The target is a plasmid stabilization protein from Bosea.

Target sequence: MRRFDLVFLPEARDDLDSLYAWIADQSGERVADHFIARLRSFCFNLTFAPERGQRRDELLPGLRLIGCRRRATIAFTIRRDAVVILRIAYRGRDVDALFAPAARP

Starting minibinder sequence: DEDDVEAFIEKTNRKFNRLQLQIARLAAAAAAAAGEDDDEDVYASLLPEFLKASARFNRRYEEYEDEFDEFLERLRRRRRRR

Computed backbone of the complex, before any changes:
């Protein structure tokens, strides 16, 4: 079985850092480390069967969204040998706004 | 406070470790089969089990997010009562 590499783009790494900081402020670094580790494991498990989630090609060609509706949405695409995590939106942030092509800087 | 955090982490780690190990075992079996050029049929036979294990992990992850949110709210209420 071919396993894809897992790649986090800079914006996704920034999203993770922001989420870590938010959790650490509320409950400490141990809890934040634990949550981020579980989220990264979820992303890693996509590499085994990555053709999942909702296709949103109108936002970005090849874009897929997956995750819990209440908590986190992971925006990713599938490349030849990698699952590429583009953004991580937590607690119902508007994912569509992150990928709005026409008007936003 | 530290005791509550440690208990939460240990409880949730136990749930995830078992599922992650199951996924890792299936992935290793598939990788061993893929090392032989003509074993696409072995991969096809493993994929349903892999998808089931992945689905179990996803359900546990959703439960974890609920548990995590409740835990965070408990910690925030305790800190604000000071």

All structures and outcomes reported here were computed with a structural model and have not been checked by experiment.

## Mutant 1: E65F/L75M

E65F/L75M changed two residues in the binder's second helix. Neither Glu65 nor Leu75 had defined contacts, because the starting design could not be placed reliably on the target. Predicted affinity was essentially unchanged, and the starting design remained the running best. The mutant also lacked a reliable placement, so it said little about either position.

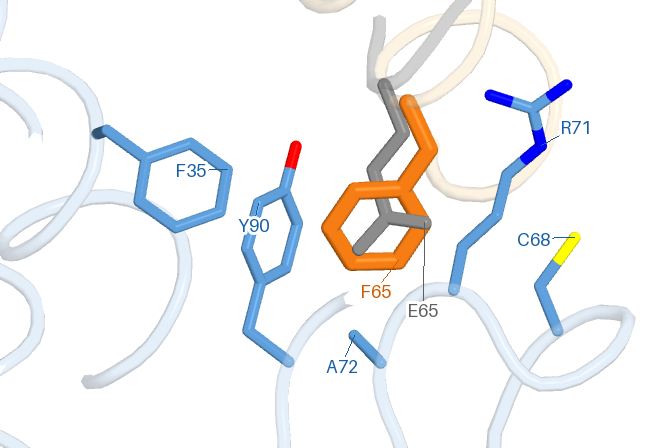
Close-up of E65F, with the old side chain in gray, the new one in orange and target residues including Phe35, Arg71 and Ala72 in blue. Only one of the repeated predictions is pictured each time, with dashes for its possible hydrogen bonds; some don't hold up in repeat predictions, and the text doesn't count them.

## Mutant 2: E65S/D66E

E65S/D66E shortened the binder's Glu65 and lengthened its Asp66, neither of which had known partners. Computed binding stayed about level, and the changes were dropped. The model again found no dependable way to dock the binder.

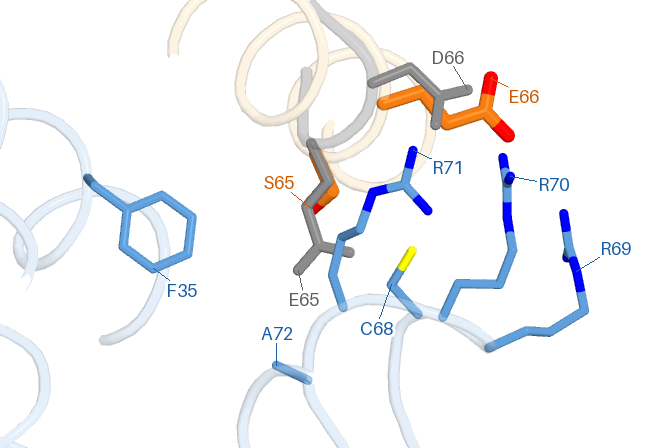
Close-up of E65S/D66E with target Phe35, Cys68, Arg71 and Ala72.

## Mutant 3: T12Q/Y61F

T12Q/Y61F replaced Thr12 in the binder's first helix and removed the hydroxyl of Tyr61 in the second, both still without assigned contacts. The mutant was a far better predicted binder and became the running best.

It adopted a defined pose in which Phe61 packed against target Phe35, Arg38, Leu39 and Phe42, while Gln12 only grazed target His34. This largely nonpolar helical surface plausibly suited a plain ring better than one whose hydroxyl needed a hydrogen-bond partner. The contacts pointed to Y61F, although the two changes were not separated here.

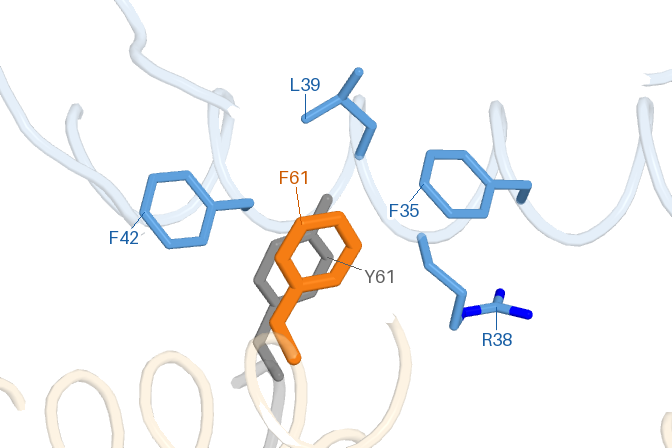
Close-up of Y61F with target Phe35, Arg38, Leu39 and Phe42.

## Mutant 4: F61W

F61W enlarged the binder ring that rested on target Phe35, Arg38, Leu39 and Phe42. Predicted affinity decreased, and Phe61 was retained.

Trp61 kept the same partners, and binder Asn13 gained a hydrogen bond to target Arg38. Further along the second helix, however, Glu65, Phe68 and Leu72 lost their packing on target Phe35, Trp22 and Gln26, respectively. The bulkier indole may have propped the helix away from the target.

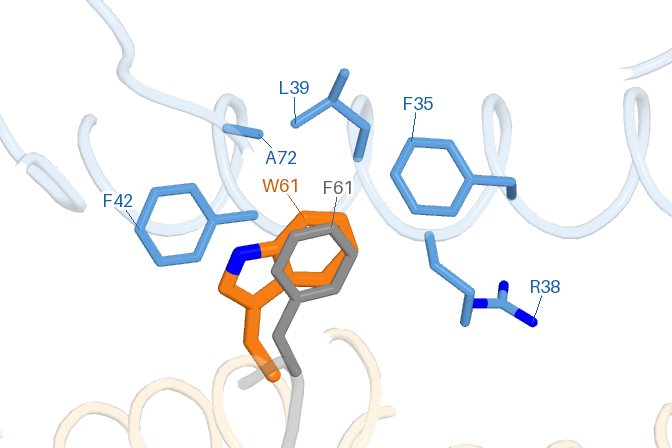
Close-up of F61W with target Phe35, Arg38, Leu39 and Phe42.

## Mutant 5: D39E/L47R

D39E/L47R altered the early part of the binder's second helix, where Asp39 brushed target Met1 and Leu47 brushed target Phe48 and Ala49. The mutant performed about as well in silico as the running best and did not replace it.

Glu39 formed a salt bridge with target Arg3, on which binder Tyr43 also packed, and Arg47 made slight contact with target Glu51. These peripheral gains may have been offset by the lost packing of binder Phe61, Phe68 and Leu72 on target Phe35, Trp22 and Gln26.

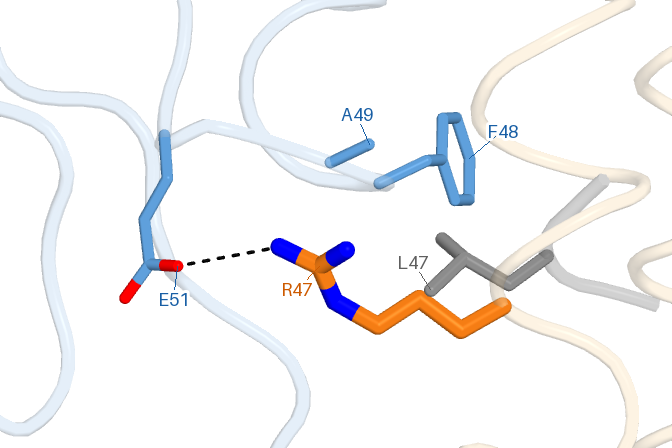
Close-up of L47R with target Phe48, Ala49 and Glu51.

## Mutant 6: L47F

L47F put a ring in place of binder Leu47, which lay at the fringe of target Phe48 and Ala49. The result was a poorer predicted binder and was set aside. Phe47 packed on target Ala49 and no losses appeared elsewhere, so the contacts did not explain the decline.

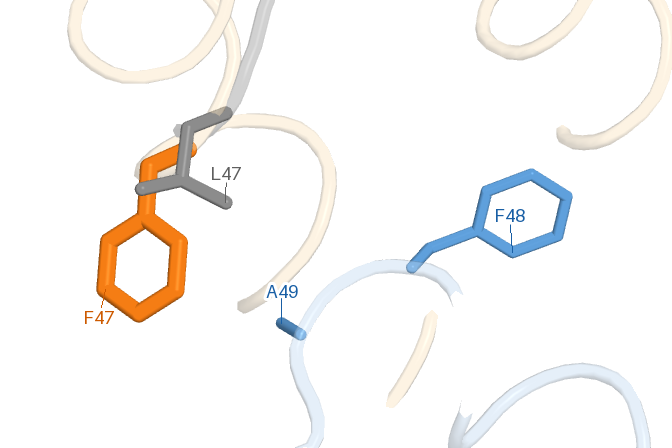
Close-up of L47F with target Phe48 and Ala49.

## Mutant 7: F71N

F71N exchanged Phe71, late in the binder's second helix and only lightly touching target Ser27 and Val31, for a small polar residue. Computed binding went down sharply, and Phe71 stayed.

Asn71 had no persistent target contact. Binder Phe50 gained packing on target Ala49, but Phe61 left target Phe42, and Tyr43 and Glu65 lost hydrogen bonds to the backbones of target Phe48 and Ala72. Such distant effects suggested that Phe71 supported the binder's own structure, which asparagine, a poor helix former, would do less well.

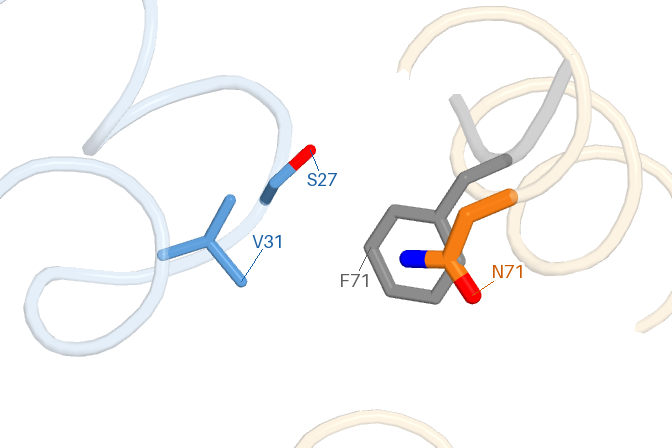
Close-up of F71N with target Ser27 and Val31.

## Mutant 8: F57H/E62K

F57H/E62K changed binder Phe57, which packed on target Ser41 and Phe42, and reversed the charge of Glu62, which packed on target Cys68. The mutant underperformed in silico and was not kept.

His57 traded that packing for a hydrogen bond to target Asn45, and Lys62 only skimmed target Gly67. Binder Phe61, Phe68 and Leu72 also lost contact with target Phe35, Trp22 and Gln26. Either the smaller, more polar ring or the positive charge near an arginine-rich target loop could have been responsible.

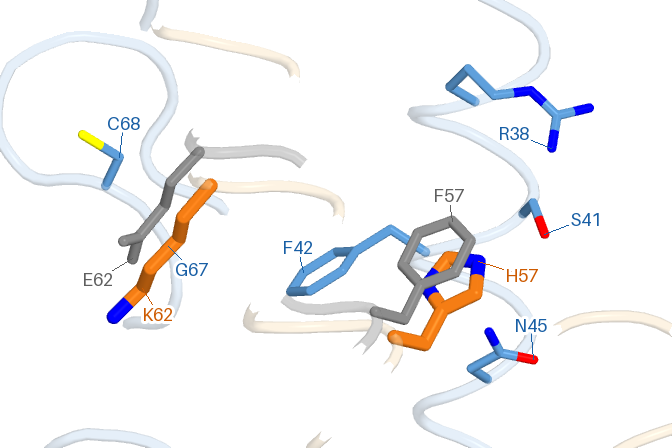
Close-up of F57H/E62K with target Ser41, Phe42, Asn45, Gly67 and Cys68.

## Mutant 9: E40P/S54L

E40P/S54L replaced binder Glu40, which packed on target Met1, and Ser54, which hydrogen-bonded to target Arg52. Predicted affinity hardly moved, so the running best stood.

Pro40 made no lasting target contact, whereas Leu54 packed on target Asn45 and Phe48. Binder Gln20 gained a hydrogen bond to target Asn45, and Phe50 reached target Met1. Against this, binder Tyr43 lost its bond to the target Phe48 backbone, and Phe61 and Glu65 came off target Phe35. Gains and losses appeared to cancel.

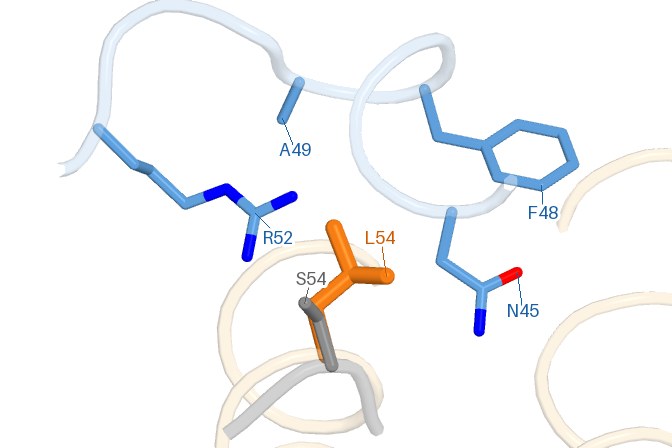
Close-up of S54L with target Asn45, Phe48, Ala49 and Arg52.

## Mutant 10: E40M/F61Y

E40M/F61Y substituted binder Glu40, next to target Met1, and returned the hydroxyl to the ring lying on target Phe35, Arg38, Leu39 and Phe42. This mutant was expected to be a much weaker binder and was discarded.

It could no longer be placed reliably, like the earlier designs with Tyr61, even though Gln12 was present. That fitted a penalty for burying the hydroxyl, but E40M may also have contributed.

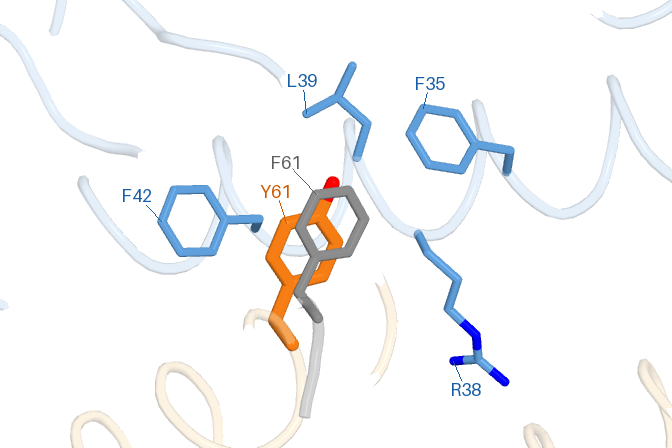
Close-up of F61Y with target Phe35, Arg38, Leu39 and Phe42.

## Mutant 11: F61Y/L75M

F61Y/L75M combined the same change at binder Phe61, on the patch from target Phe35 to Phe42, with replacement of Leu75, which packed on target Ser27. Predicted affinity decreased greatly, and neither change was adopted.

Tyr61 touched target Arg38, Leu39 and Phe42 but not Phe35, and Met75 barely reached target Ser27. Binder Glu65 lost its bond to the target Ala72 backbone, and Phe68 and Leu72 left target Trp22 and Gln26. F61Y was never tested alone, but its presence in two steep declines made the hydroxyl the likeliest cause.

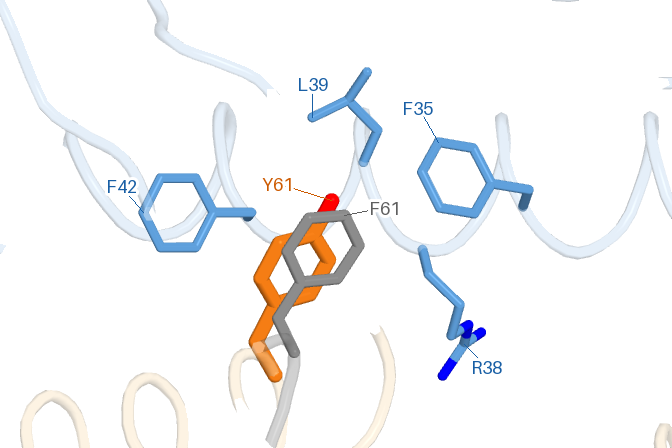
Close-up of F61Y with target Phe35, Arg38, Leu39 and Phe42.

## Mutant 12: K15M/Y64F

K15M/Y64F changed Lys15, which had no regular target contact from the binder's first helix, and Tyr64 in the second. Tyr64 packed on target His34, Phe35 and Arg38 and hydrogen-bonded to His34 and the Phe35 backbone. Computed binding went down, leaving the running best in place.

Met15 likewise stayed clear of the target. Phe64 kept its packing on target Phe35 and Arg38 but lost His34 and the hydrogen bonds, and binder Glu65 came off target Phe35. New contacts from binder Ile9 to target Val31 and from Asn13 to target Arg38 did not compensate. Unlike a hydroxyl at position 61, this one had polar partners, and its removal probably accounted for the decline.

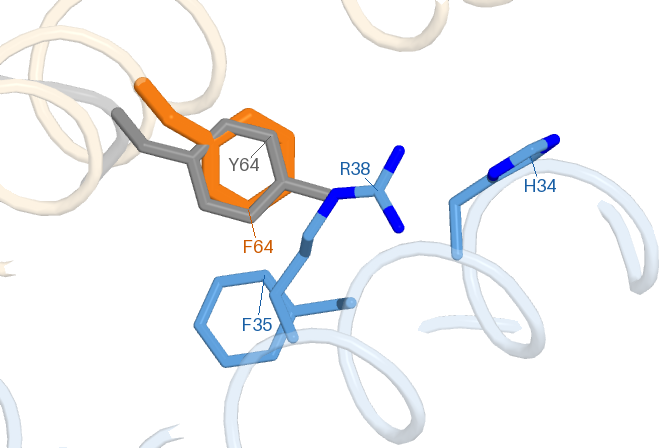
Close-up of Y64F with target His34, Phe35 and Arg38.

## Mutant 13: E40W

E40W introduced a large aromatic side chain where binder Glu40 packed on target Met1. The mutant was a far poorer predicted binder and was not carried forward.

Trp40 and binder Tyr43 packed on target Arg3, while binder Ala27, Phe68 and Leu72 lost contact with target Phe48, Trp22 and Gln26. Because proline had been tolerated here alongside S54L, the added bulk seemed a likelier cause than the missing acid, perhaps by tilting the long helix.

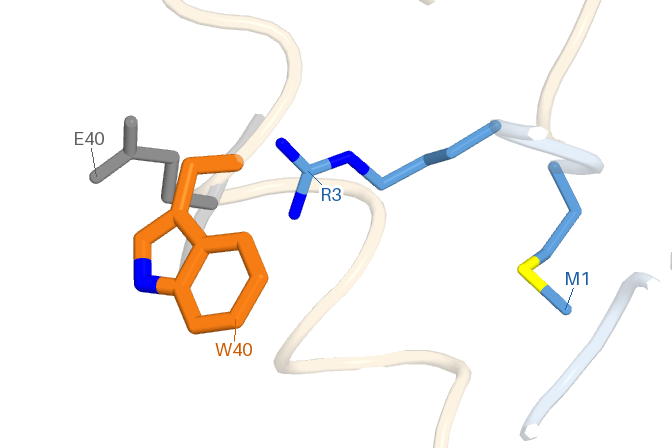
Close-up of E40W with target Met1 and Arg3.

## Mutant 14: R76Y

R76Y replaced Arg76, which hydrogen-bonded to target Gln26 from near the end of the binder's second helix. Predicted affinity decreased, and the arginine was kept.

Tyr76 found no stable partner. Binder Ala27 and Tyr43 also lost their contacts with target Phe48, and Phe61 left target Phe35. The rigid ring probably could not reproduce the reach of arginine's flexible hydrogen-bond donor.

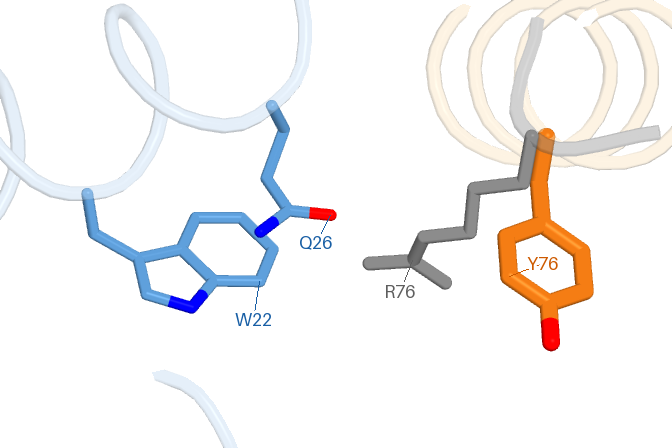
Close-up of R76Y with target Trp22 and Gln26.

## Mutant 15: R79Y

R79Y acted one helical turn later, where binder Arg79 hydrogen-bonded to the backbone of target Gln26. This mutant underperformed the running best in silico and was dropped.

Tyr79 did not engage the target, and binder Phe68 lost its packing on target Trp22. Arginine is well suited to bonding with an exposed carbonyl at the end of a target helix, and that bond may have tethered this end of the binder.

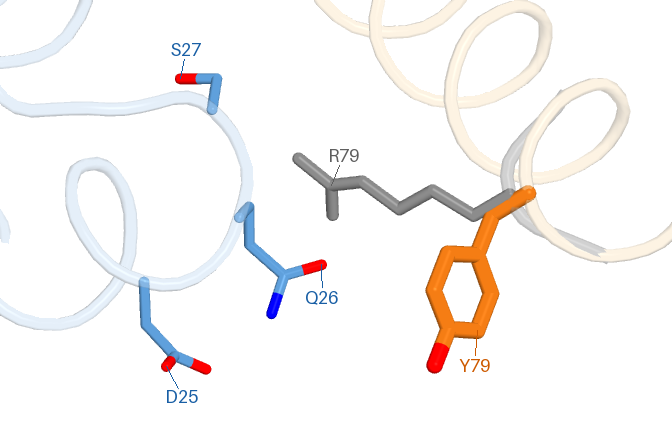
Close-up of R79Y with target Asp25, Gln26 and Ser27.

## Mutant 16: F57Y/E65Q

F57Y/E65Q added a hydroxyl to binder Phe57, which lay on target Ser41 and Phe42, and neutralized Glu65, which packed on target Phe35 and Arg71 and hydrogen-bonded to the Ala72 backbone. Computed binding went up, and the mutant became the running best.

Tyr57 preserved the ring's packing and added a hydrogen bond to the backbone of target Arg38. Gln65 kept the glutamate's contacts, although binder Phe61 lost target Phe35. The new bond may have helped, as may the lower cost of burying an amide in place of a charge. The two effects could not be separated.

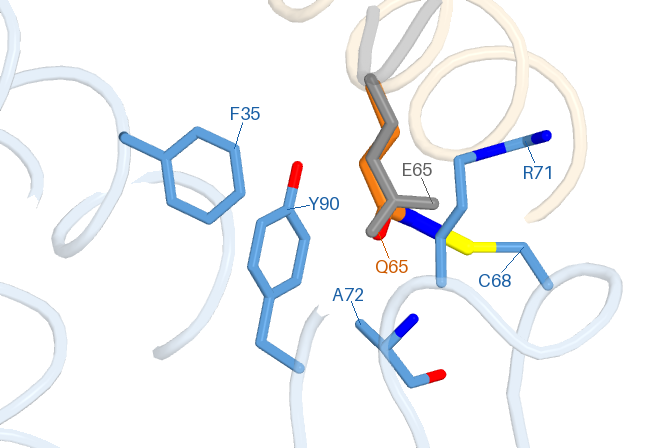
Close-up of E65Q with target Phe35, Cys68, Arg71, Ala72 and Tyr90.

## Mutant 17: I9F

I9F enlarged Ile9, which packed on target Arg30 and His34 from the binder's first helix. The mutant was expected to be a much weaker binder than the running best, so Ile9 was retained.

Phe9 additionally reached target Val31, and binder Gln20 and Tyr57 gained contacts with target Asn45. However, binder Val5 left target Arg30, and Tyr43 and Tyr57 lost their bonds to the backbones of target Phe48 and Arg38. The ring may have been too large for the space, shifting both binder helices.

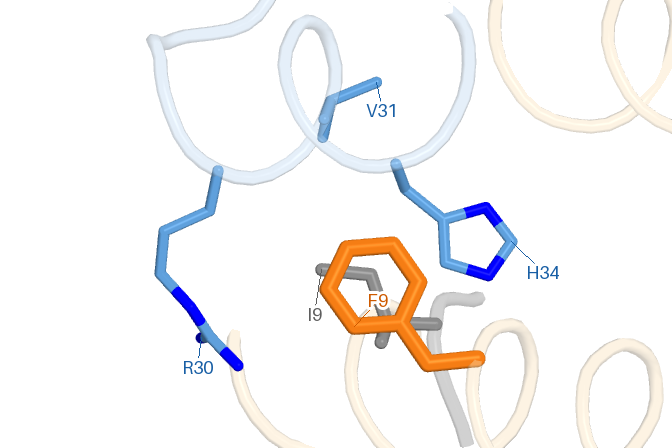
Close-up of I9F with target Arg30, Val31 and His34.

## Mutant 18: D69E

D69E added one methylene to binder Asp69, which hydrogen-bonded to Tyr90 on a target strand. The mutant outperformed the running best in silico and took its place.

Glu69 kept the bond to target Tyr90 and also packed on target Arg71, while binder Val5 lost its packing on target Arg30. The extra length probably let the acid serve both partners in a positively charged region, and glutamate also favors a helix more than aspartate does.

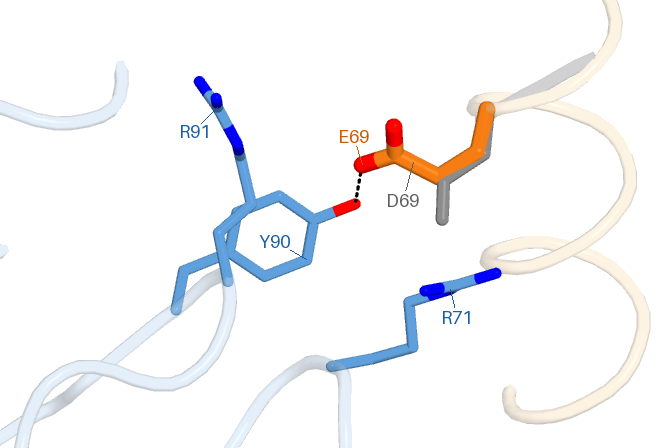
Close-up of D69E with target Arg71, Tyr90 and Arg91.

## Mutant 19: Q65R/E69Q

Q65R/E69Q changed binder Gln65, which packed on target Phe35, Cys68 and Arg71 and bonded to the Ala72 backbone, and Glu69, which contacted target Arg71 and Tyr90. Predicted affinity decreased steeply, and both changes were rejected.

The model no longer settled on a pose. Adding a positive charge and removing a negative one beside target Arg70, Arg71 and Arg91 probably caused repulsion, and Arg65 may also have crowded the site. Neither change was tested alone.

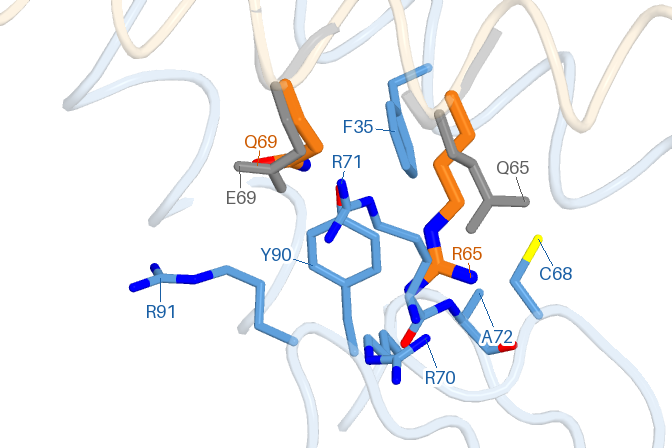
Close-up of Q65R/E69Q, laid onto the earlier design's pose, with target Phe35, Arg70, Arg71, Tyr90 and Arg91.

## Final design and preferences of the target

The best design overall was mutant 18, which carried T12Q/F57Y/Y61F/E65Q/D69E. It was a far better predicted binder than the starting design, and its interface was modelled with confidence.

Final sequence: DEDDVEAFIEKQNRKFNRLQLQIARLAAAAAAAAGEDDDEDVYASLLPEFLKASARYNRRFEEYQDEFEEFLERLRRRRRRR

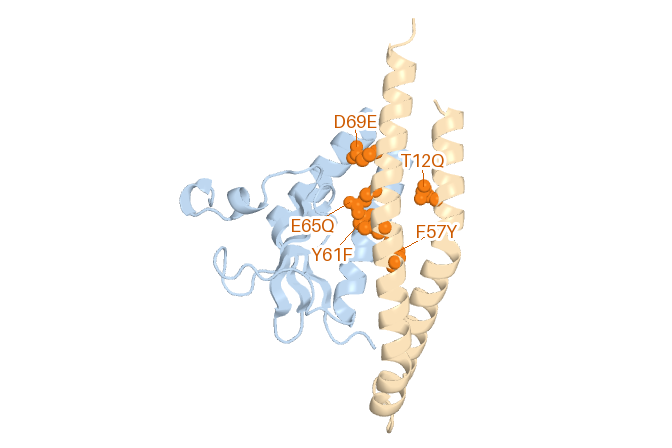
The whole final complex, with the target in pale blue, the binder in pale orange and side chains that differ from the start as orange spheres.

The predictions favored an interface carried mainly by the binder's second helix, with an aromatic cluster at its center. Position 61 did best with phenylalanine against target Arg38, Leu39 and Phe42. Tyrosine was favored at 64 and 57, where the hydroxyl could reach target His34 or the target backbone. Binder Phe68 covered target Trp22, Ile23, Val31, Phe35 and Tyr90, with Leu72 beside it. These last two were never changed, but their packing was often lost in poorer predicted binders.

Around this core, the predictions favored glutamine at binder position 65 and glutamate at 69, facing target Arg71, Ala72 and Tyr90, with Asp66 forming a salt bridge to target Arg71. Binder Arg76 and Arg79 supplied hydrogen bonds to target Gln26. Isoleucine was preferred at binder position 9, and Phe71 was worth keeping despite its slight target contact.

The predictions disfavored tyrosine or tryptophan at binder position 61, bulky rings at 9, 40 and 47, tyrosine at 76 or 79, and probably added positive charge near the target's Arg71 loop. Extra contacts at the edges brought no predicted gain when they came at the expense of central packing or backbone hydrogen bonds.